The starting design is a 76-residue minibinder set against a bacterial addiction module antidote protein.

Target sequence: MTKKASRPFDKTSKELLENPKVAAMYLEEILEDGDMELFTAALKDVADARVGSMTSLSKKTHLNREQLYKTLSKKGNPRLETLAKVLHAVGLRISVTPEATV

Starting binder sequence: MIVTKEVVELLLLVLMKYAKKHKKKFYVDVIPGDEPMINIFMKDKKGRDRALSLELYKIDTLQEAINMIKNFVENN

Backbone model:
Amino acid sequence: MTKKASRPFDKTSKELLENPKVAAMYLEEILEDGDMELFTAALKDVADARVGSMTSLSKKTHLNREQLYKTLSKKGNPRLETLAKVLHAVGLRISVTPEATV
Amino acid sequence: MIVTKEVVELLLLVLMKYAKKHKKKFYVDVIPGDEPMINIFMKDKKGRDRALSLELYKIDTLQEAINMIKNFVENN
Repeated sequence: MTKKASRPFDKTSKELLENPKVAAMYLEEILEDGDMELFTAALKDVADARVGSMTSLSKKTHLNREQLYKTLSKKGNPRLETLAKVLHAVGLRISVTPEATV
Repeated sequence: MIVTKEVVELLLLVLMKYAKKHKKKFYVDVIPGDEPMINIFMKDKKGRDRALSLELYKIDTLQEAINMIKNFVENN
């Protein structure tokens, strides 16, 4: 085992999140936990990887940059409309599916 | 277990979730080939270097590998 062959995982993470399929799986895994603070922080990571900056994200979503910083913070609680716009800007969309019931 | 690109990506996604959840920084070394491995490095709560070697060729199930990651992050 050698630490010298290793690389910072943040770099690996960013590369993985550039793929929209991987980004979707990541966000879905976090939603299964129900932790909204973790979800908004993870969405910021996805936006950083796929869009690159809050300036670019603001342009793509037509949302105020200040609103985006607050929305994507750990303590953010985005309106559903805002969340949908951010997701579309990173190449994702919200869908709903029926729950299986007994 | 059978080790595919998709298995490796899923395990890295799991690590990504735990890194975010626990605010931990990791270093990783993904080793392909006959004996595929993922080596994960971090500092524990006391600042000591800790490592987990996921020897994927020896691990029976995906869930076992996921549990090893969870325990490594949560118990250090």

The binder's first helix lies against the target's helices, with binder L12, L13, L15 and M16 making hydrophobic contacts and binder K17 and K20 forming salt bridges. Its first strand runs beside the target's N-terminal segment, where binder F26 and V28 form backbone hydrogen bonds with target F9 and R7. All structures and outcomes here come from a prediction model rather than measurement, so real binding may differ.

Each step edits the working design, meaning the best one so far. Edits always name binder residues.

## Step 1: A19V

Binder A19, on the first helix, has no consistent target contact. Valine is computed to be unfavorable. It finds no steady partner either, and the binder shifts, separating its L12 from target L16 and its L13 from target V22 and M25. Any effect of the added bulk seems indirect.

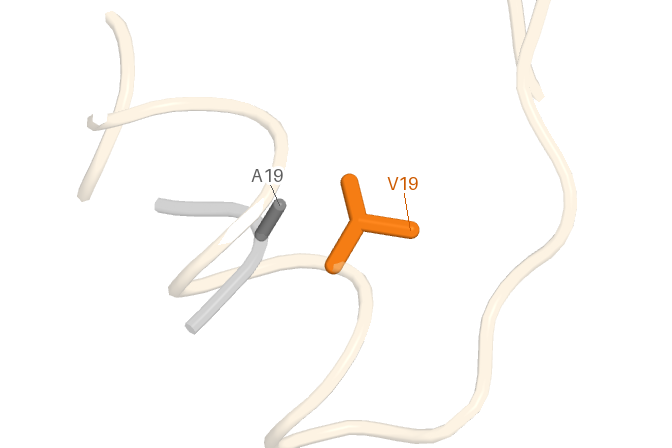
A19V, with no target residue near enough to draw; close-ups show the old side chain in gray, the new in orange and target residues in blue. These views use one predicted model apiece and draw its polar contacts as dashes; the text follows the consensus of the predictions, so the two can differ.

## Step 2: E9K

On the same helix, E9 grazes target L16 and V22. Reversing its charge leaves predicted binding about the same. Lysine only brushes target V22, suggesting a peripheral position, and the edit is not kept.

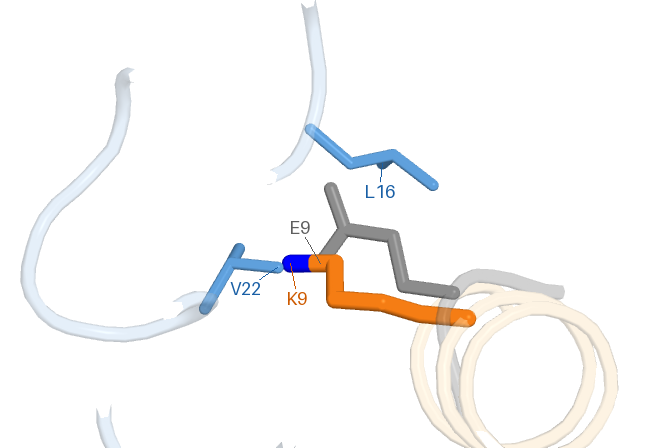
E9K beside target L16 and V22.

## Step 3: K17H

Binder K17 rests against target I30 and forms salt bridges with target E29 and D33. The histidine variant is a poorer predicted binder. In a shifted pose, H17 hydrogen-bonds to target Y26 and touches target I30 and L38. Both salt bridges are gone, probably because histidine is shorter and mostly uncharged.

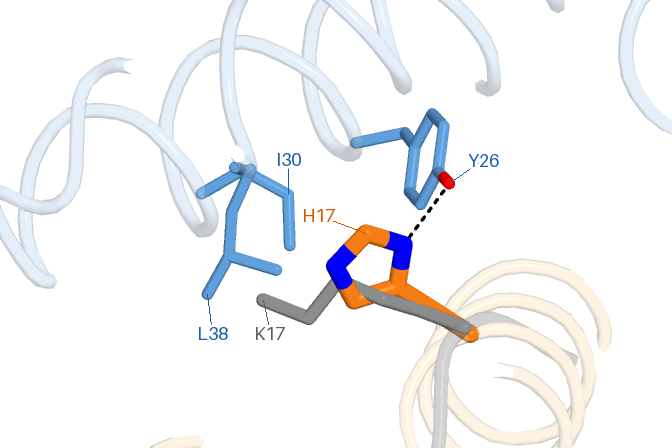
K17H with target Y26, I30 and L38, the old binder overlaid on the new pose.

## Step 4: L15Q+Y27E

Helix residue L15 contacts target F9, while strand residue Y27 lies against target R7 and P8. The pair is computed to be unfavorable. Neither new side chain holds a contact, and the binder sits differently. Losing nonpolar surface may be the cause, though the two edits cannot be separated here.

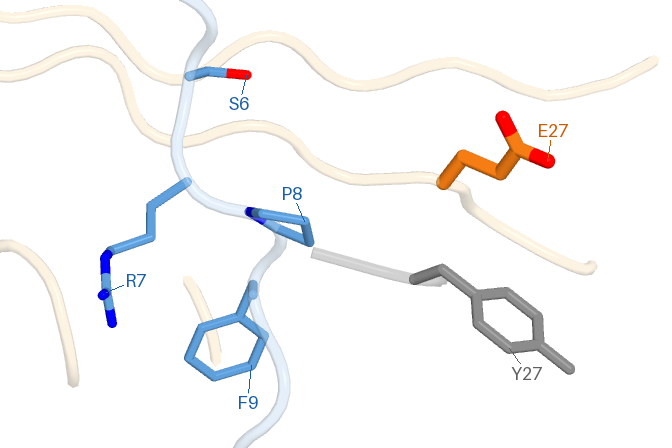
Y27E with target S6, R7, P8 and F9.

## Step 5: D29F

On the first strand, D29 touches target A5 and S6. Phenylalanine is computed to be about neutral and is not kept. The ring meets target R7 and P8 in a different pose, apparently trading one set of contacts for a comparable one.

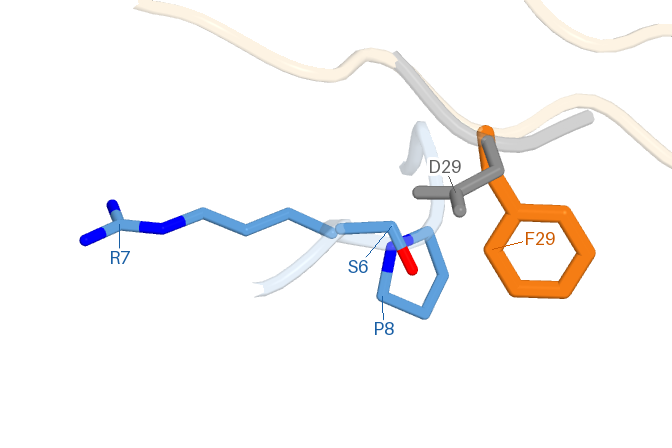
D29F with target S6, R7 and P8, the old binder overlaid on the new pose.

## Step 6: Y27Q

This edit removes the ring lying against target R7 and P8. Predicted binding hardly changes, so tyrosine stays. The pose shifts and glutamine only skims target S6, which suggests that the ring's contacts are dispensable.

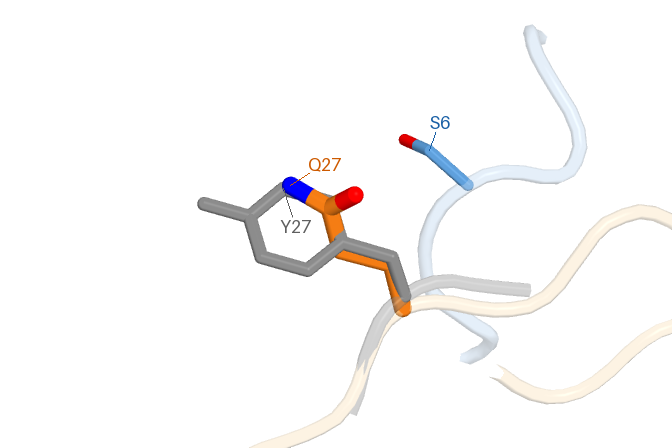
Y27Q near target S6, the old binder overlaid on the new pose.

## Step 7: L10F+K17H

Helix residue L10 lightly touches target M25, and binder K17 pairs with target E29 and D33. Together the edits give a poorer predicted binder. In a different pose, F10 contacts target M25, Y26 and E29, while H17 meets only target L38. As in step 3, the missing salt bridges are a likely cost.

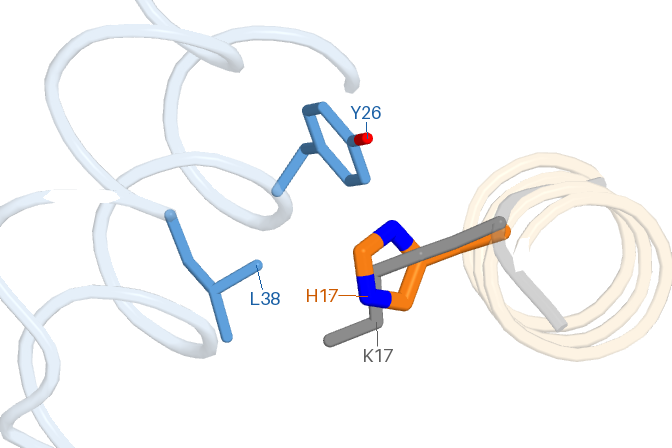
K17H with target Y26 and L38, the old binder overlaid on the new pose.

## Step 8: M16V

Binder M16 reaches from the helix into a cluster of target F9, S13, L16, L17 and Y26. Shortening it is computed to be unfavorable. Valine keeps only a faint contact with target S13 and the binder shifts, presumably because the site is left underfilled.

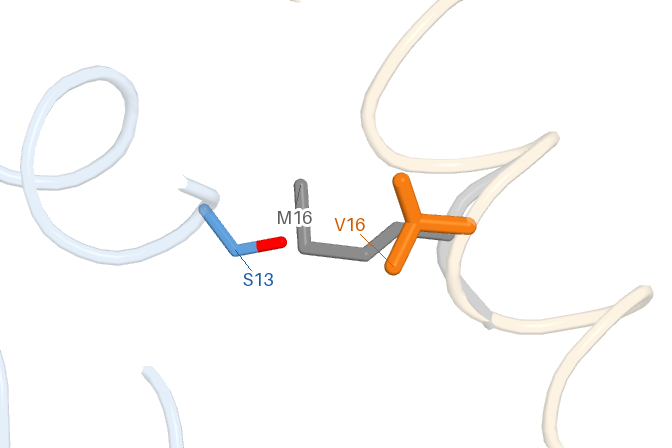
M16V near target S13, the old binder overlaid on the new pose.

## Step 9: M16Q

Glutamine replaces the same methionine in that largely hydrophobic cluster. The result is again a poorer predicted binder. The pose shifts, and Q16 just grazes target S13. Since glutamine has similar reach to methionine, the site seems to need nonpolar character as well as length.

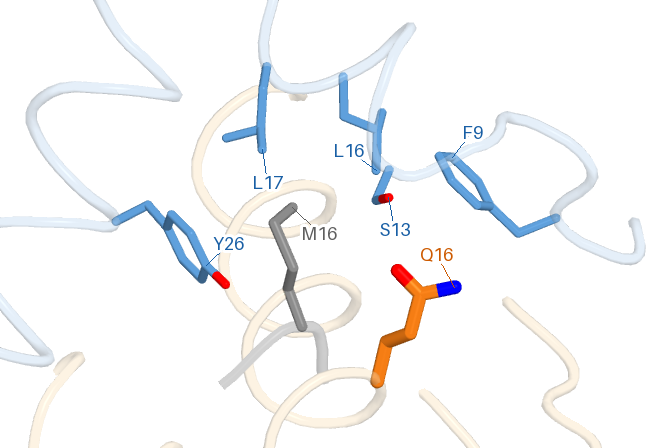
M16Q with target F9, S13, L16, L17 and Y26.

## Step 10: L13V+A19V

Helix residue L13 contacts target V22, M25 and Y26, while binder A19 has no steady partner. The combination is computed to be favorable and becomes the working design.

V13 meets target M25, Y26 and E29, and V19 reaches target F9. Binder V28 gains target T12, although binder L12 loses target F9. A19V alone is unfavorable, so perhaps the smaller residue at 13 lets the helix settle where V19 is useful. Without L13V alone, the credit cannot be divided.

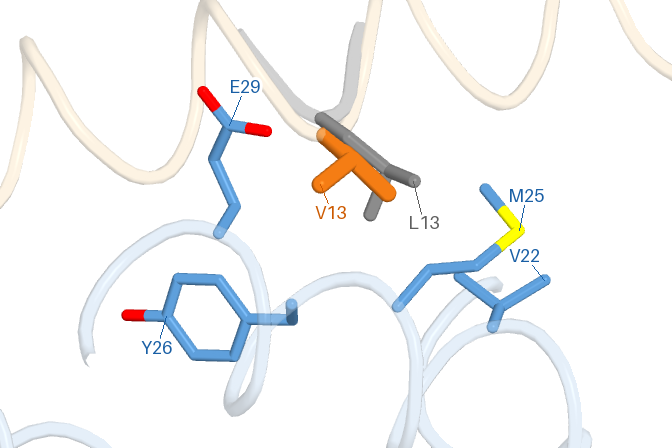
L13V with target V22, M25, Y26 and E29.

## Step 11: K17D+K20Y

Binder K17 pairs with target E29 and D33. One turn along, K20 pairs with target D45 and touches target L38 and A41. Replacing both gives a far poorer predicted binder. It cannot be placed reliably, so its contacts are unknown. Removing two positive charges and adding a negative one opposite an acidic surface is a plausible cause.

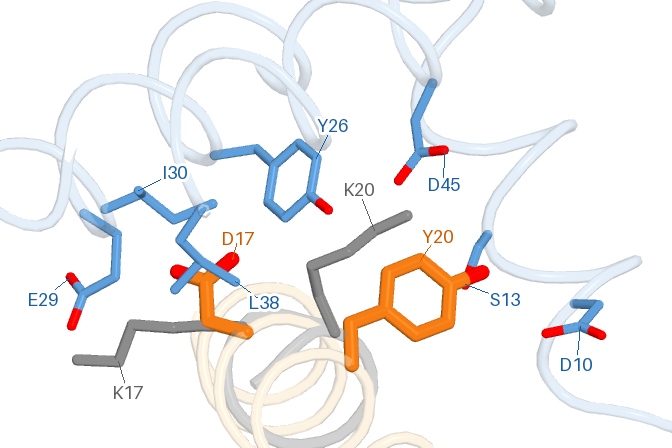
K17D+K20Y overlaid on the earlier pose, with target residues including E29, I30, L38 and D45.

## Step 12: V13Y

Binder V13 sits against target M25, Y26 and E29. Tyrosine is computed to be strongly unfavorable, and no dependable binding arrangement emerges. A site that accommodates leucine or valine probably lacks room for a large ring.

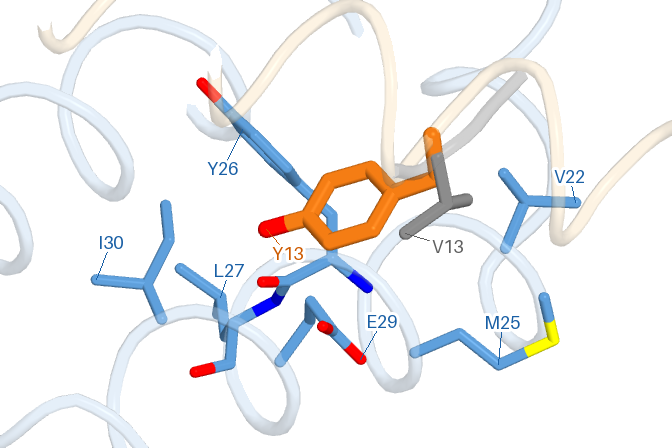
V13Y overlaid on the earlier pose, with target residues including V22, M25, Y26 and E29.

## Step 13: L15I

Binder L15 leans on target F9. Its isomer makes a poorer predicted binder. Isoleucine still touches that ring, but binder V28 loses target T12 and binder D29 loses target S6. Branching nearer the backbone may disturb how the neighboring strand meets the target.

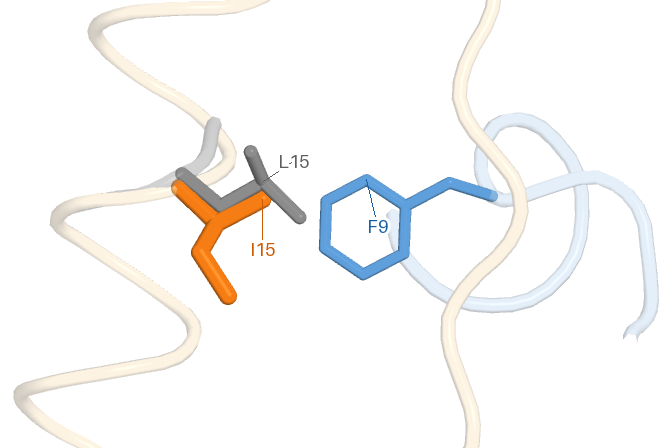
L15I beside target F9.

## Step 14: Y27R

Binder Y27 still lies against target R7 and P8. Arginine is computed to be favorable and is carried forward.

R27 itself only brushes target K11 and T12. The pose shifts, giving binder E6 and E9 salt bridges to target K21 while binder L15, M16 and V19 lose target F9. The new charge pairs may help, but this mixed exchange does not clearly explain the gain.

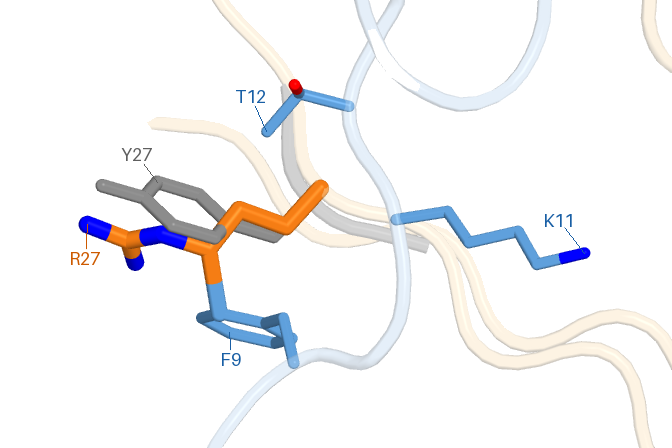
Y27R with target F9, K11 and T12, the old binder overlaid on the new pose.

## Step 15: F26V

In the working design's shifted pose, strand residue F26 contacts target T12, S13 and L16. The valine variant is a better predicted binder and takes over as the working design.

With another shift, V26 touches target F9 and restores the backbone hydrogen bond to it. Binder L15 and M16 regain that ring too, and binder K20 adds target A42. A compact side chain that favors strands likely lets the two backbones pair again.

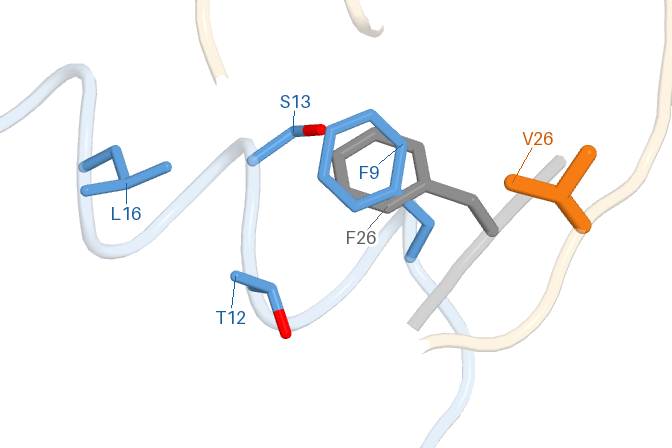
F26V with target F9, T12, S13 and L16.

## Step 16: L15I+R27E

Binder L15 touches target F9, and R27 now lies along target S6, R7 and P8, hydrogen-bonding to the serine. The double edit is computed to be unfavorable. I15 retains target F9. E27 keeps a hydrogen bond to target S6 and contact with target R7, but loses target P8 and the bond to the serine's backbone. L15I is already unfavorable alone, so glutamate's share is uncertain.

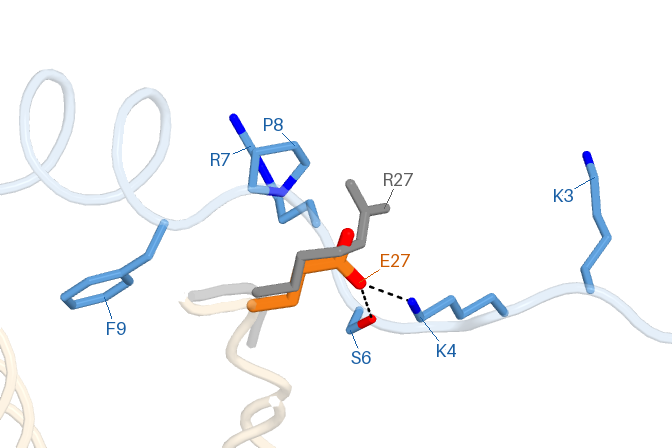
R27E with target K3, K4, S6, R7, P8 and F9.

## Step 17: N39F+D49E

On the second strand, N39 touches target M1, and on the third, D49 forms a salt bridge with target K3. Predicted binding is essentially unchanged, and neither edit is kept. Both new residues hold the same partners, while binder A51 and S53 lose target M1. The larger side chains seem to offer no net benefit.

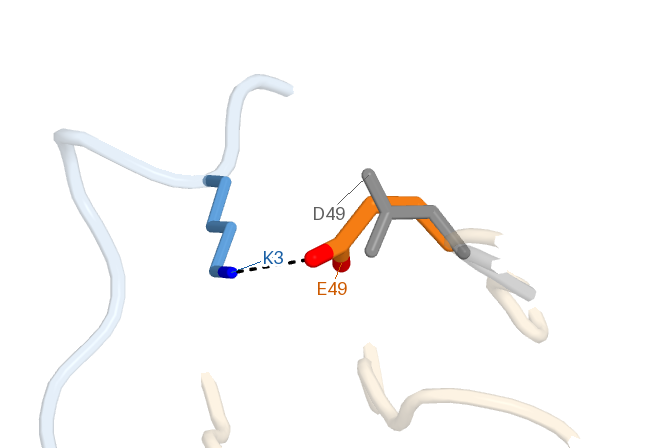
D49E beside target K3.

## Step 18: E9L

Binder E9 now rests against target V22. Leucine is computed to be neutral, so the working design stands. It keeps the same contact, and binder L10 picks up target M25. Together with E9K, this suggests that position 9 tolerates quite different chemistry.

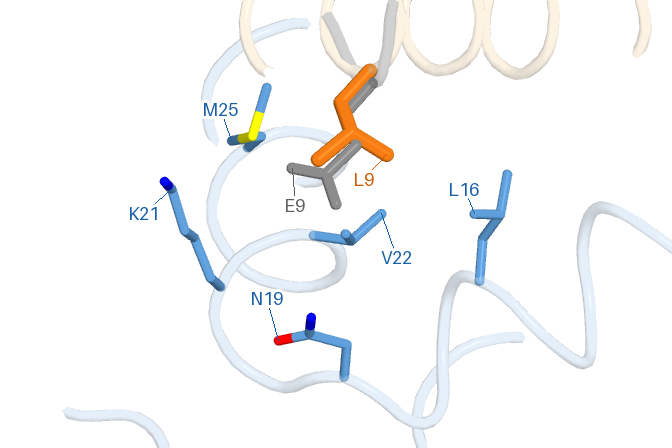
E9L with target L16, N19, K21, V22 and M25.

## The resulting design

The best design overall carries L13V+A19V+F26V+Y27R. It is a far better predicted binder than the start, and its interface is modelled with confidence.

Final binder sequence: MIVTKEVVELLLVVLMKYVKKHKKKVRVDVIPGDEPMINIFMKDKKGRDRALSLELYKIDTLQEAINMIKNFVENN

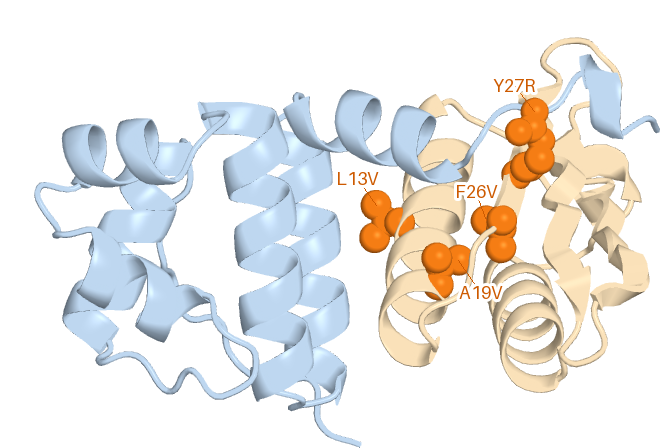
The whole final complex, with the target pale blue, the binder pale orange and side chains that differ from the start as orange spheres.

The predictions favor a binder helix with a closely fitted hydrophobic face. That means a long, nonpolar methionine at 16, leucine at 15 against target F9, and a modest aliphatic residue at 13, here valine together with valine at 19. Beside that face, lysines at 17 and 20 complement target E29, D33 and D45.

Along the first strand, they favor backbone pairing from binder positions 26 and 28 to target F9 and R7, with compact valine at 26 and arginine at 27. Binder positions 9, 29, 39 and 49 look tolerant of the substitutions tried.

For predicted binding, avoid a bulky ring at 13, isoleucine at 15, a short or polar residue at 16, and loss of the positive charge facing the target's acidic patch. Glutamine at 15 and glutamate at 27 are also suspect, though each appears only alongside another edit.